User: The target is the bacterial transcription elongation factor GreA: MAEAITREGLAQLKAELEELEGPARRELAKRILAARELGDLSENAEYHAAKEDQAHLETKIARLTERLRSAEVVEPDATAGVVTFGATVDVLDVESGRTTTYTIVGPTEADLKTGKLSAESPVAQAIMGAAPGDEVKVSTPRGDRALRVEKLG
The starting minibinder is: SSLSPEQREAYRERNEEMYRRFRKREAEIRRRLQREGFNDEDIDQFLDALEEFFWLNAPPALAFMEAVLEQ

Folding the sequences together gives this model.
């Protein structure tokens, strides 16, 4: 299954891969060469550290390459008038009175500290398709939570 | 919505499966904490916070719970 990603998320993924595949690899290659030119004891310790970093770098490149291969950009529909993928929404928790701003993103882009809410989350699924003023219910084991979409955009 | 019906269905199914895993791990963690002497109110508060985290972002919440049980 293709994994949904925002246009911004795809650009960031591509930029990260370019950095890792170019400058970061070249920096590690230089470290490895320099370590080989040191004395026996120093060369062994630094050389092994550099080789370990190289292995981690290549693992990260492989993981991000697979993520890029399986990604499918989903563009927001700014004219929909309802919550869609990629939308930024203000959501009110009706019982607490607390409002939180979320941007709905692909699962691989989720970051609650910056308000990026995974499209697969129960909250995102509950508010998807809702219009401003609509109340939706999120069923949790502790009971239903009422959320209201306050603002799009 | 801009997601395809297939993507929406897949995300719903993945979340339901992750929630079943959450419930199983929750029960295991509760039993472990009870054996270690934590009172039920503190356990409830801890597990409620984990559940709230789960419904906003399930994969890292599950990974945390699984790491706890491996210790």
């Amino acid at each position: 299954m293709a994994e949904a990603i925002t246009r911004e998320g795809l650009a960031q993924l591509k930029a990260e891969l370019e950095e890792l595949e170019g400058p970061a690899r070249r920096e590690l290659a230089k470290r490895i060469l320099a370590a080989r030119e040191l004395g026996d004891l120093s060369e062994n310790a630094e050389y092994h550290a550099a080789k370990e970093d190289q292995a981690h770098l290549e693992t990260k490149i492989a993981r991000l390459t697979e993520r890029l291969r399986s990604a499918e950009v989903v563009e927001p529909d700014a004219t929909a008038g309802v919550v869609t993928f990629g939308a930024t929404v203000d959501v009110l928790d009706v019982e607490s009175g607390r409002t939180t701003t979320y941007t709905i993103v692909g699962p691989t882009e989720a970051d609650l500290k910056t308000g990026k809410l995974s499209a697969e989350s129960p909250v995102a699924q509950a508010i998807m398709g809702a219009a401003p003023g609509d109340e939706v219910k999120v069923s949790t084991p502790r009971g239903d939570r009422a959320l209201r979409v306050e603002k799009l955009g | 919505s801009s997601l395809s019906p297939e993507q929406r269905e897949a995300y719903r199914e993945r979340n339901e499966e992750m929630y079943r895993r959450f419930r199983k791990r929750e029960a295991e963690i509760r039993r472990r904490l009870q054996r270690e002497g934590f009172n039920d109110e503190d356990i409830d508060q801890f597990l409620d916070a984990l559940e709230e985290f789960f419904w906003l972002n399930a994969p890292p919440a599950l990974a945390f719970m699984e790491a706890v049980l491996e210790q």

Reply: All structures and outcomes here are computer predictions, with no binding measurements behind them.

User: If R to F at position 12, R to W at position 14 and F to L at position 53 go into the binder, is the complex more or less stable?

Reply: Far less stable, as predicted. The variant has no reliable pose. Originally, binder R14 forms salt bridges with target E3 and E120, F53 rests against target L112, and R12 grazes target Q125. Tryptophan cannot form salt bridges, but the three effects are inseparable.

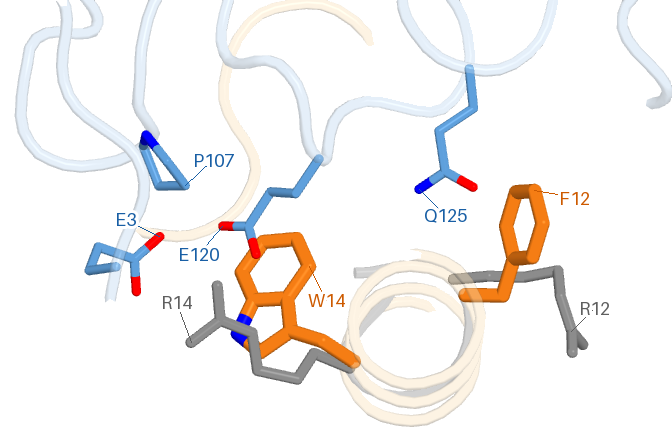
Positions 12 (R to F) and 14 (R to W) on the earlier pose, with old side chains gray, new ones orange, and target E3, P107, E120 and Q125 blue. Throughout, dashed lines are the polar contacts of just the one model drawn; some don't hold up in repeat predictions, and the text doesn't count them.

User: What happens to binding with R to G at position 12?

Reply: It probably deteriorates sharply, with no dependable pose. Losing a faint contact with target Q125 hardly explains that, though glycine may destabilize the binder's first helix.

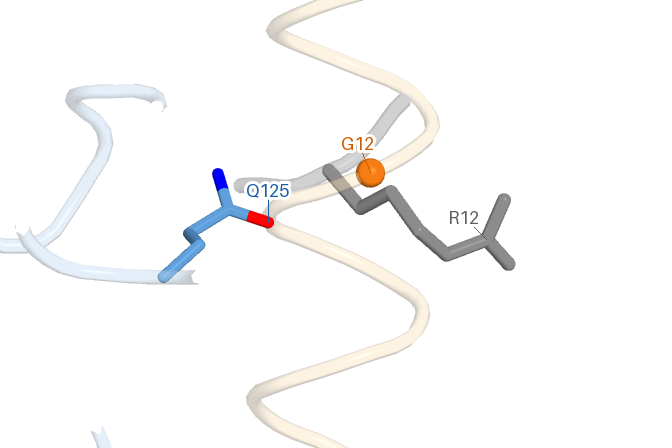
R to G at position 12 on the earlier pose, near target Q125.

User: Give the expected outcome of R to S at position 12.

Reply: Likely much impaired relative to the starting design, again without a clear pose. Glycine's flexibility therefore seems not to be the whole story.

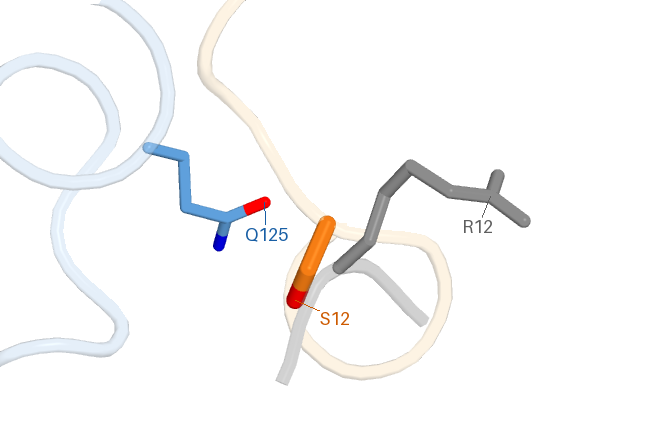
R to S at position 12 on the earlier pose, near target Q125.

User: Would S to F at position 2 make the complex more or less stable?

Reply: Less stable, by prediction. The binder's loop serine only brushes target V74, E75 and T84. With phenylalanine the pose becomes uncertain, for reasons the contacts don't reveal.

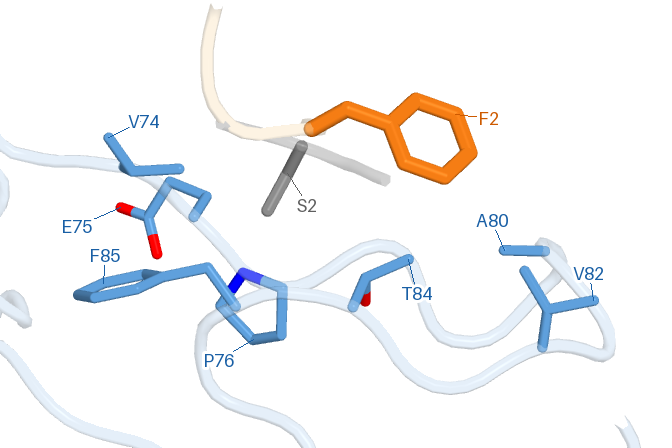
S to F at position 2, with target residues including V74, E75, T84 and F85.

User: How does binding respond to R to E at position 12?

Reply: It probably deteriorates, and the pose is unresolved. Glutamate suits helices yet also loses, so arginine's charge or reach may matter beyond its light contact with target Q125. The starting design stays.

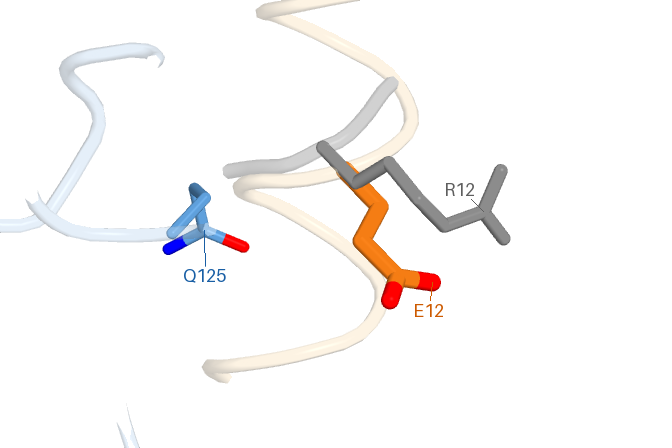
R to E at position 12, near target Q125.

User: What is expected from Y to W at position 11, W to I at position 55 and N to D at position 57?

Reply: Likely improved binding, making this the best design so far. Binder W11 gives up tyrosine's hydrogen bonds but keeps packing against target P107, A119 and E120, adding A4 and F85. In the second helix, I55 trades target V138 for V123, with which it forms a backbone hydrogen bond. Binder D57 settles against target L112, and Y19 gains P122 and S139. The fit may be closer, but no single mutation can take the credit.

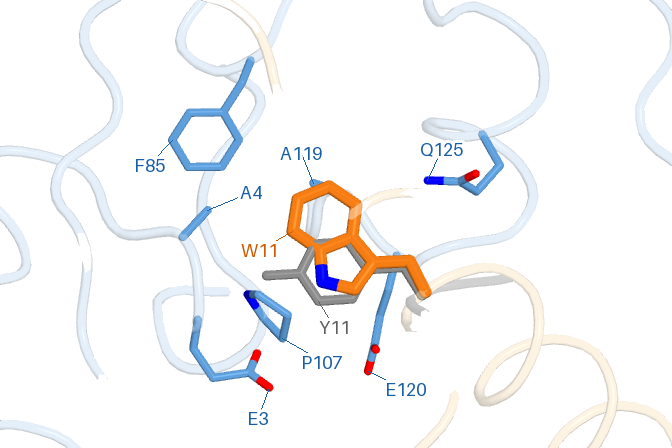
Y to W at position 11, with target residues including E3, A4, F85 and E120.

User: Is the complex more or less stable with N to L at position 15, E to D at position 51 and I to G at position 55?

Reply: Far less stable in the prediction, with no trustworthy pose. Beforehand, binder N15 hardly reaches the target, E51 engages target T140 and R142, and I55 covers P122, V123 and T140. Glycine may loosen the helix, but no mutation is isolated.

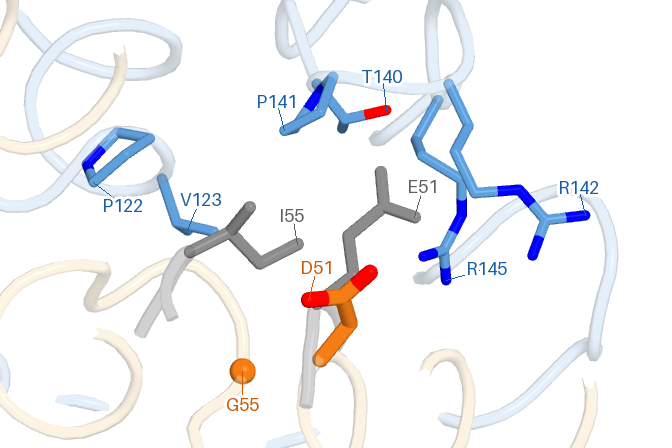
Positions 51 (E to D) and 55 (I to G) on the earlier pose, with target residues including P122, V123, T140 and R142.

User: What happens to binding with D to Q at position 57?

Reply: It probably deteriorates. Either loop residue touches target L112, but binder F53 loses its hold there, despite new contacts elsewhere. Aspartate may shape this loop better.

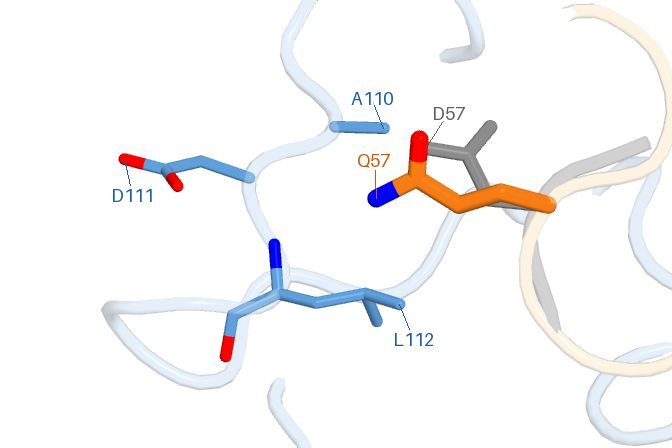
D to Q at position 57, with target A110, D111 and L112.

User: Give the expected outcome of S to Y at position 2.

Reply: Likely improved, and carried forward. Serine only skims target V74, whereas tyrosine lies against A4, F85, A119 and M128, plausibly burying nonpolar surface. Binder W11 exchanges target A4 and P107 for Q125 and a hydrogen bond to the E120 backbone. Phenylalanine was tried on a different background, so the difference cannot be pinned on the hydroxyl.

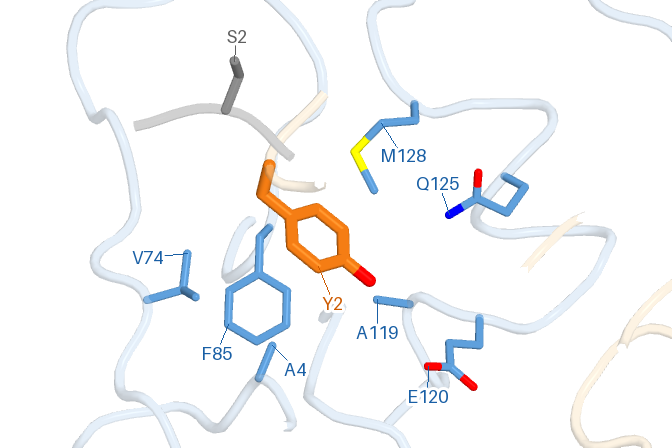
S to Y at position 2, the old binder overlaid on the new pose, with target residues including A4, F85, A119 and M128.

User: Would E to D at position 51 alone make the complex more or less stable?

Reply: More stable, as computed, so it joins the best design so far. Aspartate keeps the hydrogen bonds to target T140 and the R142 backbone, while losing P141 and a salt bridge to R145. Binder F22 and L47 now pack against target R142, and D44 pairs with its charge. The shorter side chain may let that arginine settle in. The earlier loss involving this mutation may reflect its companions or background.

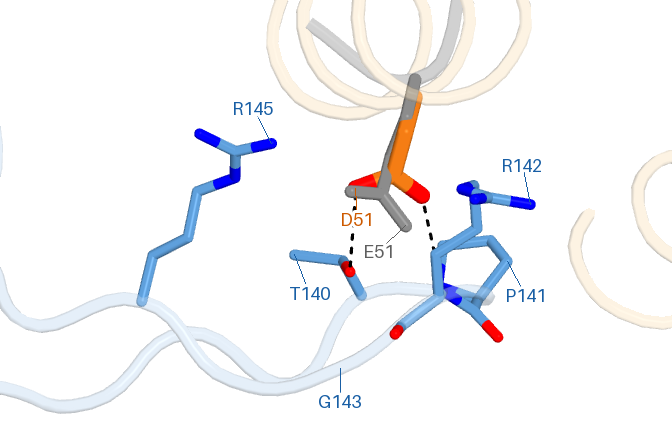
E to D at position 51, with target residues including T140, P141, R142 and R145.

User: What does E to D at position 26 do to binding?

Reply: It probably deteriorates greatly. In the first helix, binder E26 packs against target R142 and forms a salt bridge with it. Aspartate has the charge but apparently not the reach, and binder F22 also loses R142.

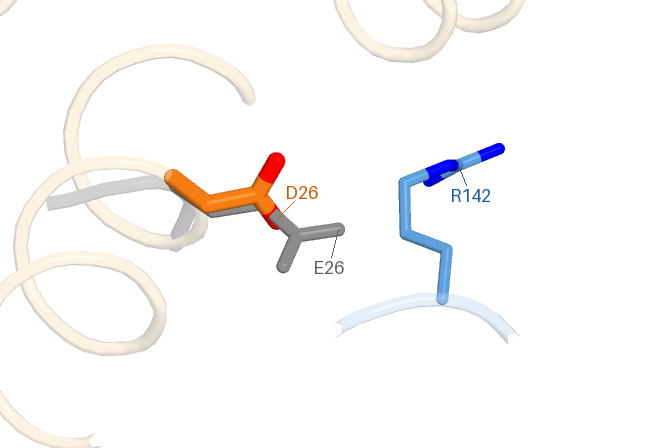
E to D at position 26, beside target R142.

User: What is expected from E to I at position 26?

Reply: Likely impaired binding. Isoleucine makes no lasting target contact, and binder F22 again loses target R142. This position seems to need both length and negative charge, though the contacts don't explain why aspartate fares worse.

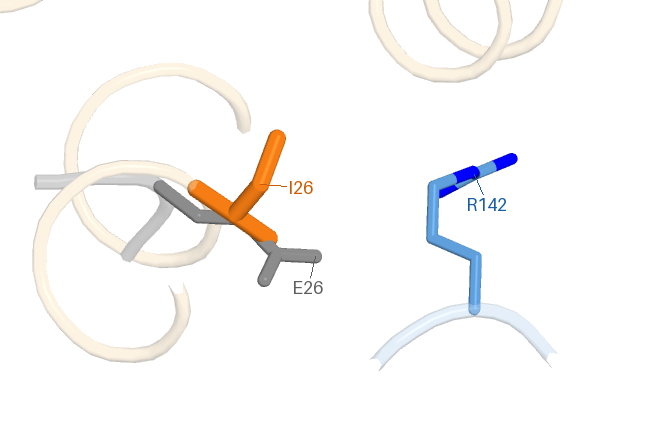
E to I at position 26, beside target R142.

User: Is the complex more or less stable with F to L at position 22, E to P at position 52 and L to I at position 56?

Reply: Predicted to be far less stable, without a credible pose. Beforehand, binder F22 lies on target P141 and R142, E52 pairs with R145, and L56 nestles among Y102, L112, L117 and V123. Proline could break the second helix, but either other mutation could contribute.

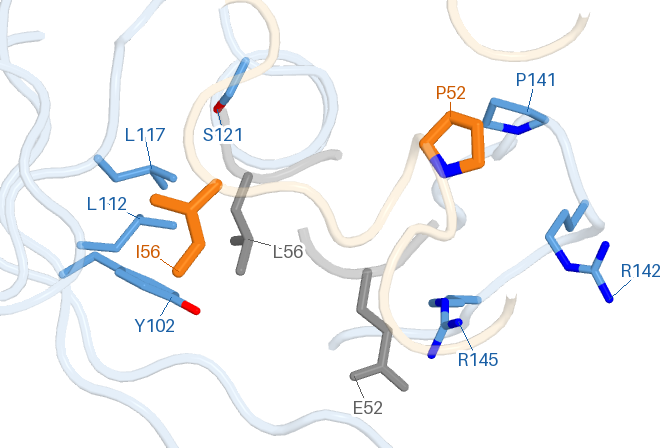
Positions 56 (L to I) and 52 (E to P) on the earlier pose, with target residues including Y102, L112, L117 and R145.

User: What happens to binding with E to G at position 6?

Reply: It probably stays level, and the mutation is not kept. Neither residue in this first-helix position contacts the target steadily. Binder E52 loses its salt bridge to target R145 at little apparent cost.

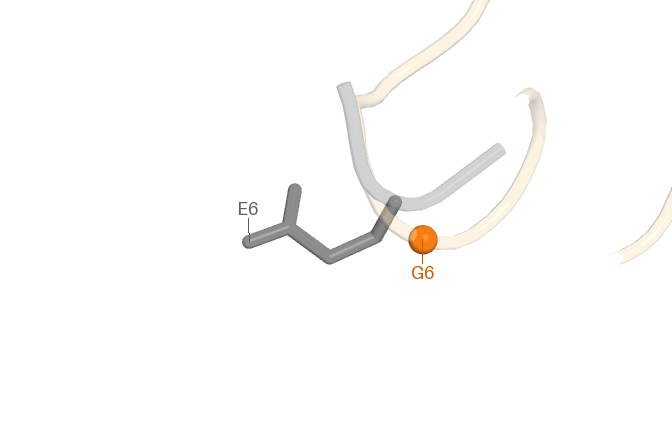
E to G at position 6, with no target residue close enough to draw.

User: Give the expected outcome of E to I at position 52.

Reply: Likely comparable to the best design so far, which stands. Isoleucine still packs against target R145 without the salt bridge, suggesting that charge pair is dispensable.

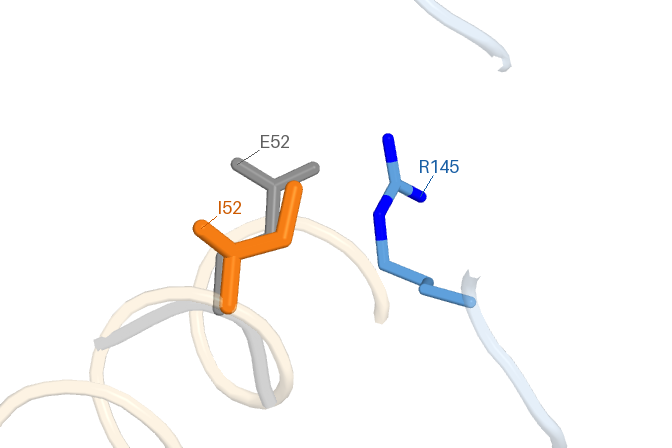
E to I at position 52, beside target R145.

User: Would I to A at position 55 make the complex more or less stable?

Reply: About equally stable in the prediction, so isoleucine stays. Alanine sheds the packing on target P122, V123 and T140 but retains the backbone hydrogen bond to V123. Binder F54 moves onto P122, perhaps compensating.

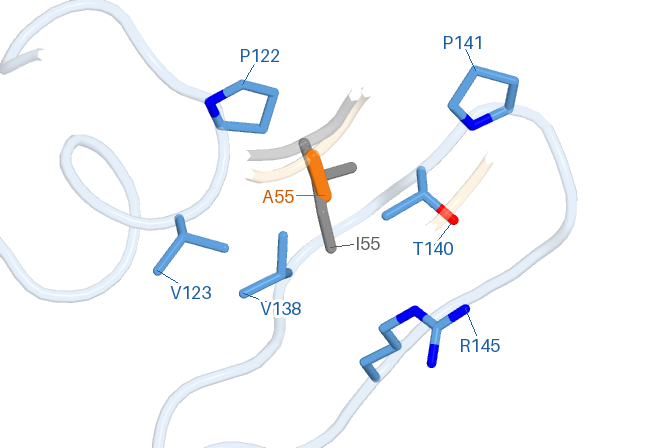
I to A at position 55, with target residues including P122, V123 and T140.

User: How does binding respond to E to W at position 52?

Reply: It probably stays level, so glutamate remains. Tryptophan spreads across target D93, R145 and L147, while binder D48 takes over the salt bridge to R145. The broader contact brings no evident gain.

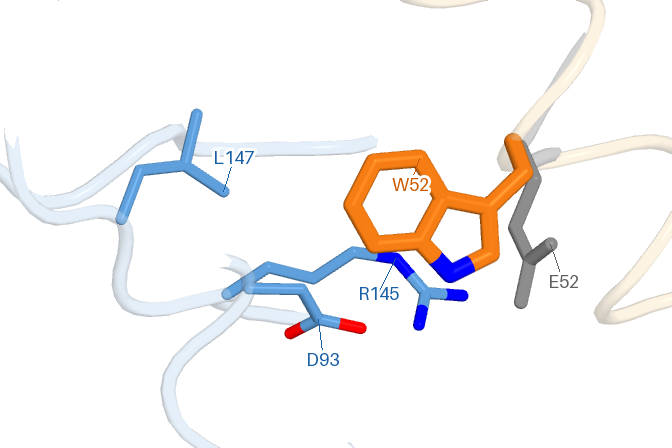
E to W at position 52, with target D93, R145 and L147.

User: What is expected from E to R at position 13, Y to F at position 19 and A to P at position 58?

Reply: Likely comparable binding, and none is adopted. Binder position 13 stays off the interface. F19 keeps target S139, T140 and P141 but loses P122 and the hydroxyl's bond to the S139 backbone. Binder P58, in the third helix, picks up P122, so losses and gains could cancel.

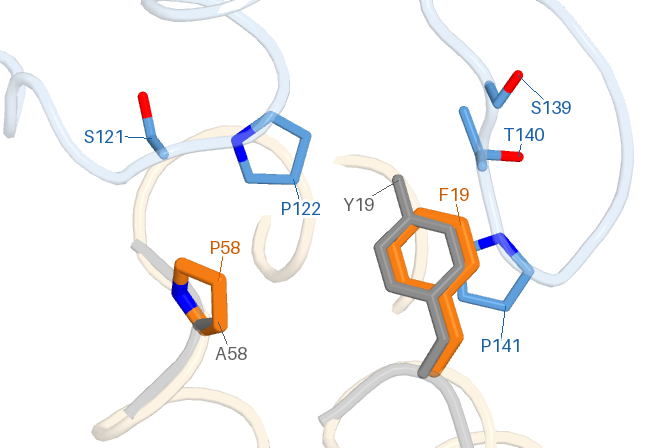
Positions 19 (Y to F) and 58 (A to P), with target residues including P122, S139, T140 and P141.

User: Is the complex more or less stable with Y to M at position 19?

Reply: About equally stable, as modelled, so tyrosine stays. Methionine retains only target T140 and P141, while binder R23 gains a hydrogen bond to the P141 backbone. Neither ring nor hydroxyl appears essential.

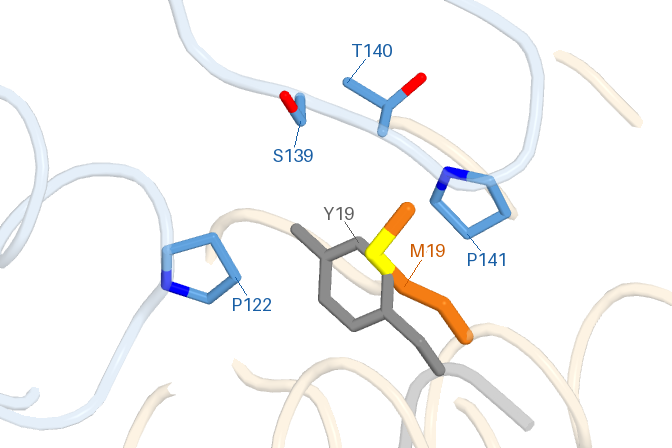
Y to M at position 19, with target P122, S139, T140 and P141.

User: Which design is best overall, and what does this target want?

Reply: The best carries binder Y2, W11, D51, I55 and D57, and is predicted to bind far better than the start, with a confident interface: SYLSPEQREAWRERNEEMYRRFRKREAEIRRRLQREGFNDEDIDQFLDALDEFFILDAPPALAFMEAVLEQ

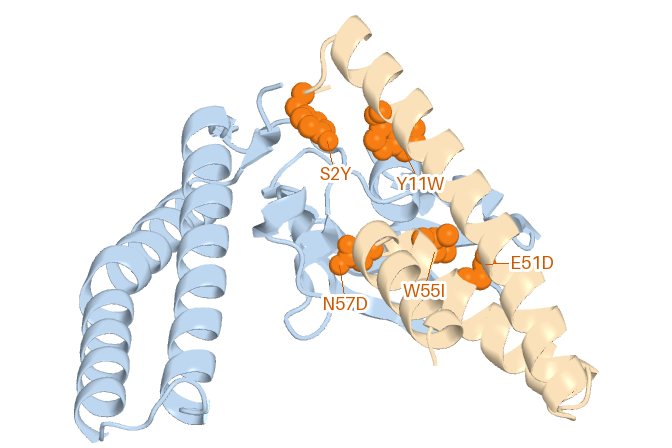
The final complex, with the target pale blue, the binder pale orange and changed side chains as orange spheres.

The predictions favor surrounding target R142 with acidic and nonpolar side chains: a long glutamate at binder position 26, a short aspartate at 51, and support from F22, D44, L47 and D48. They favor tyrosine at 2, covering target A4, F85, A119 and M128 and hydrogen bonding to Q125. Binder W11 and R14 engage target E120, while F53 and L56 cover the nonpolar patch around L112, though none of these four was varied alone.

Binder position 19 accepts methionine, 52 takes isoleucine or tryptophan, and 55 tolerates alanine. The predictions argue against replacing R12, shortening or neutralizing E26, and putting glutamine at 57. Glycine or proline in the second helix also looks risky, although each appears only alongside other mutations.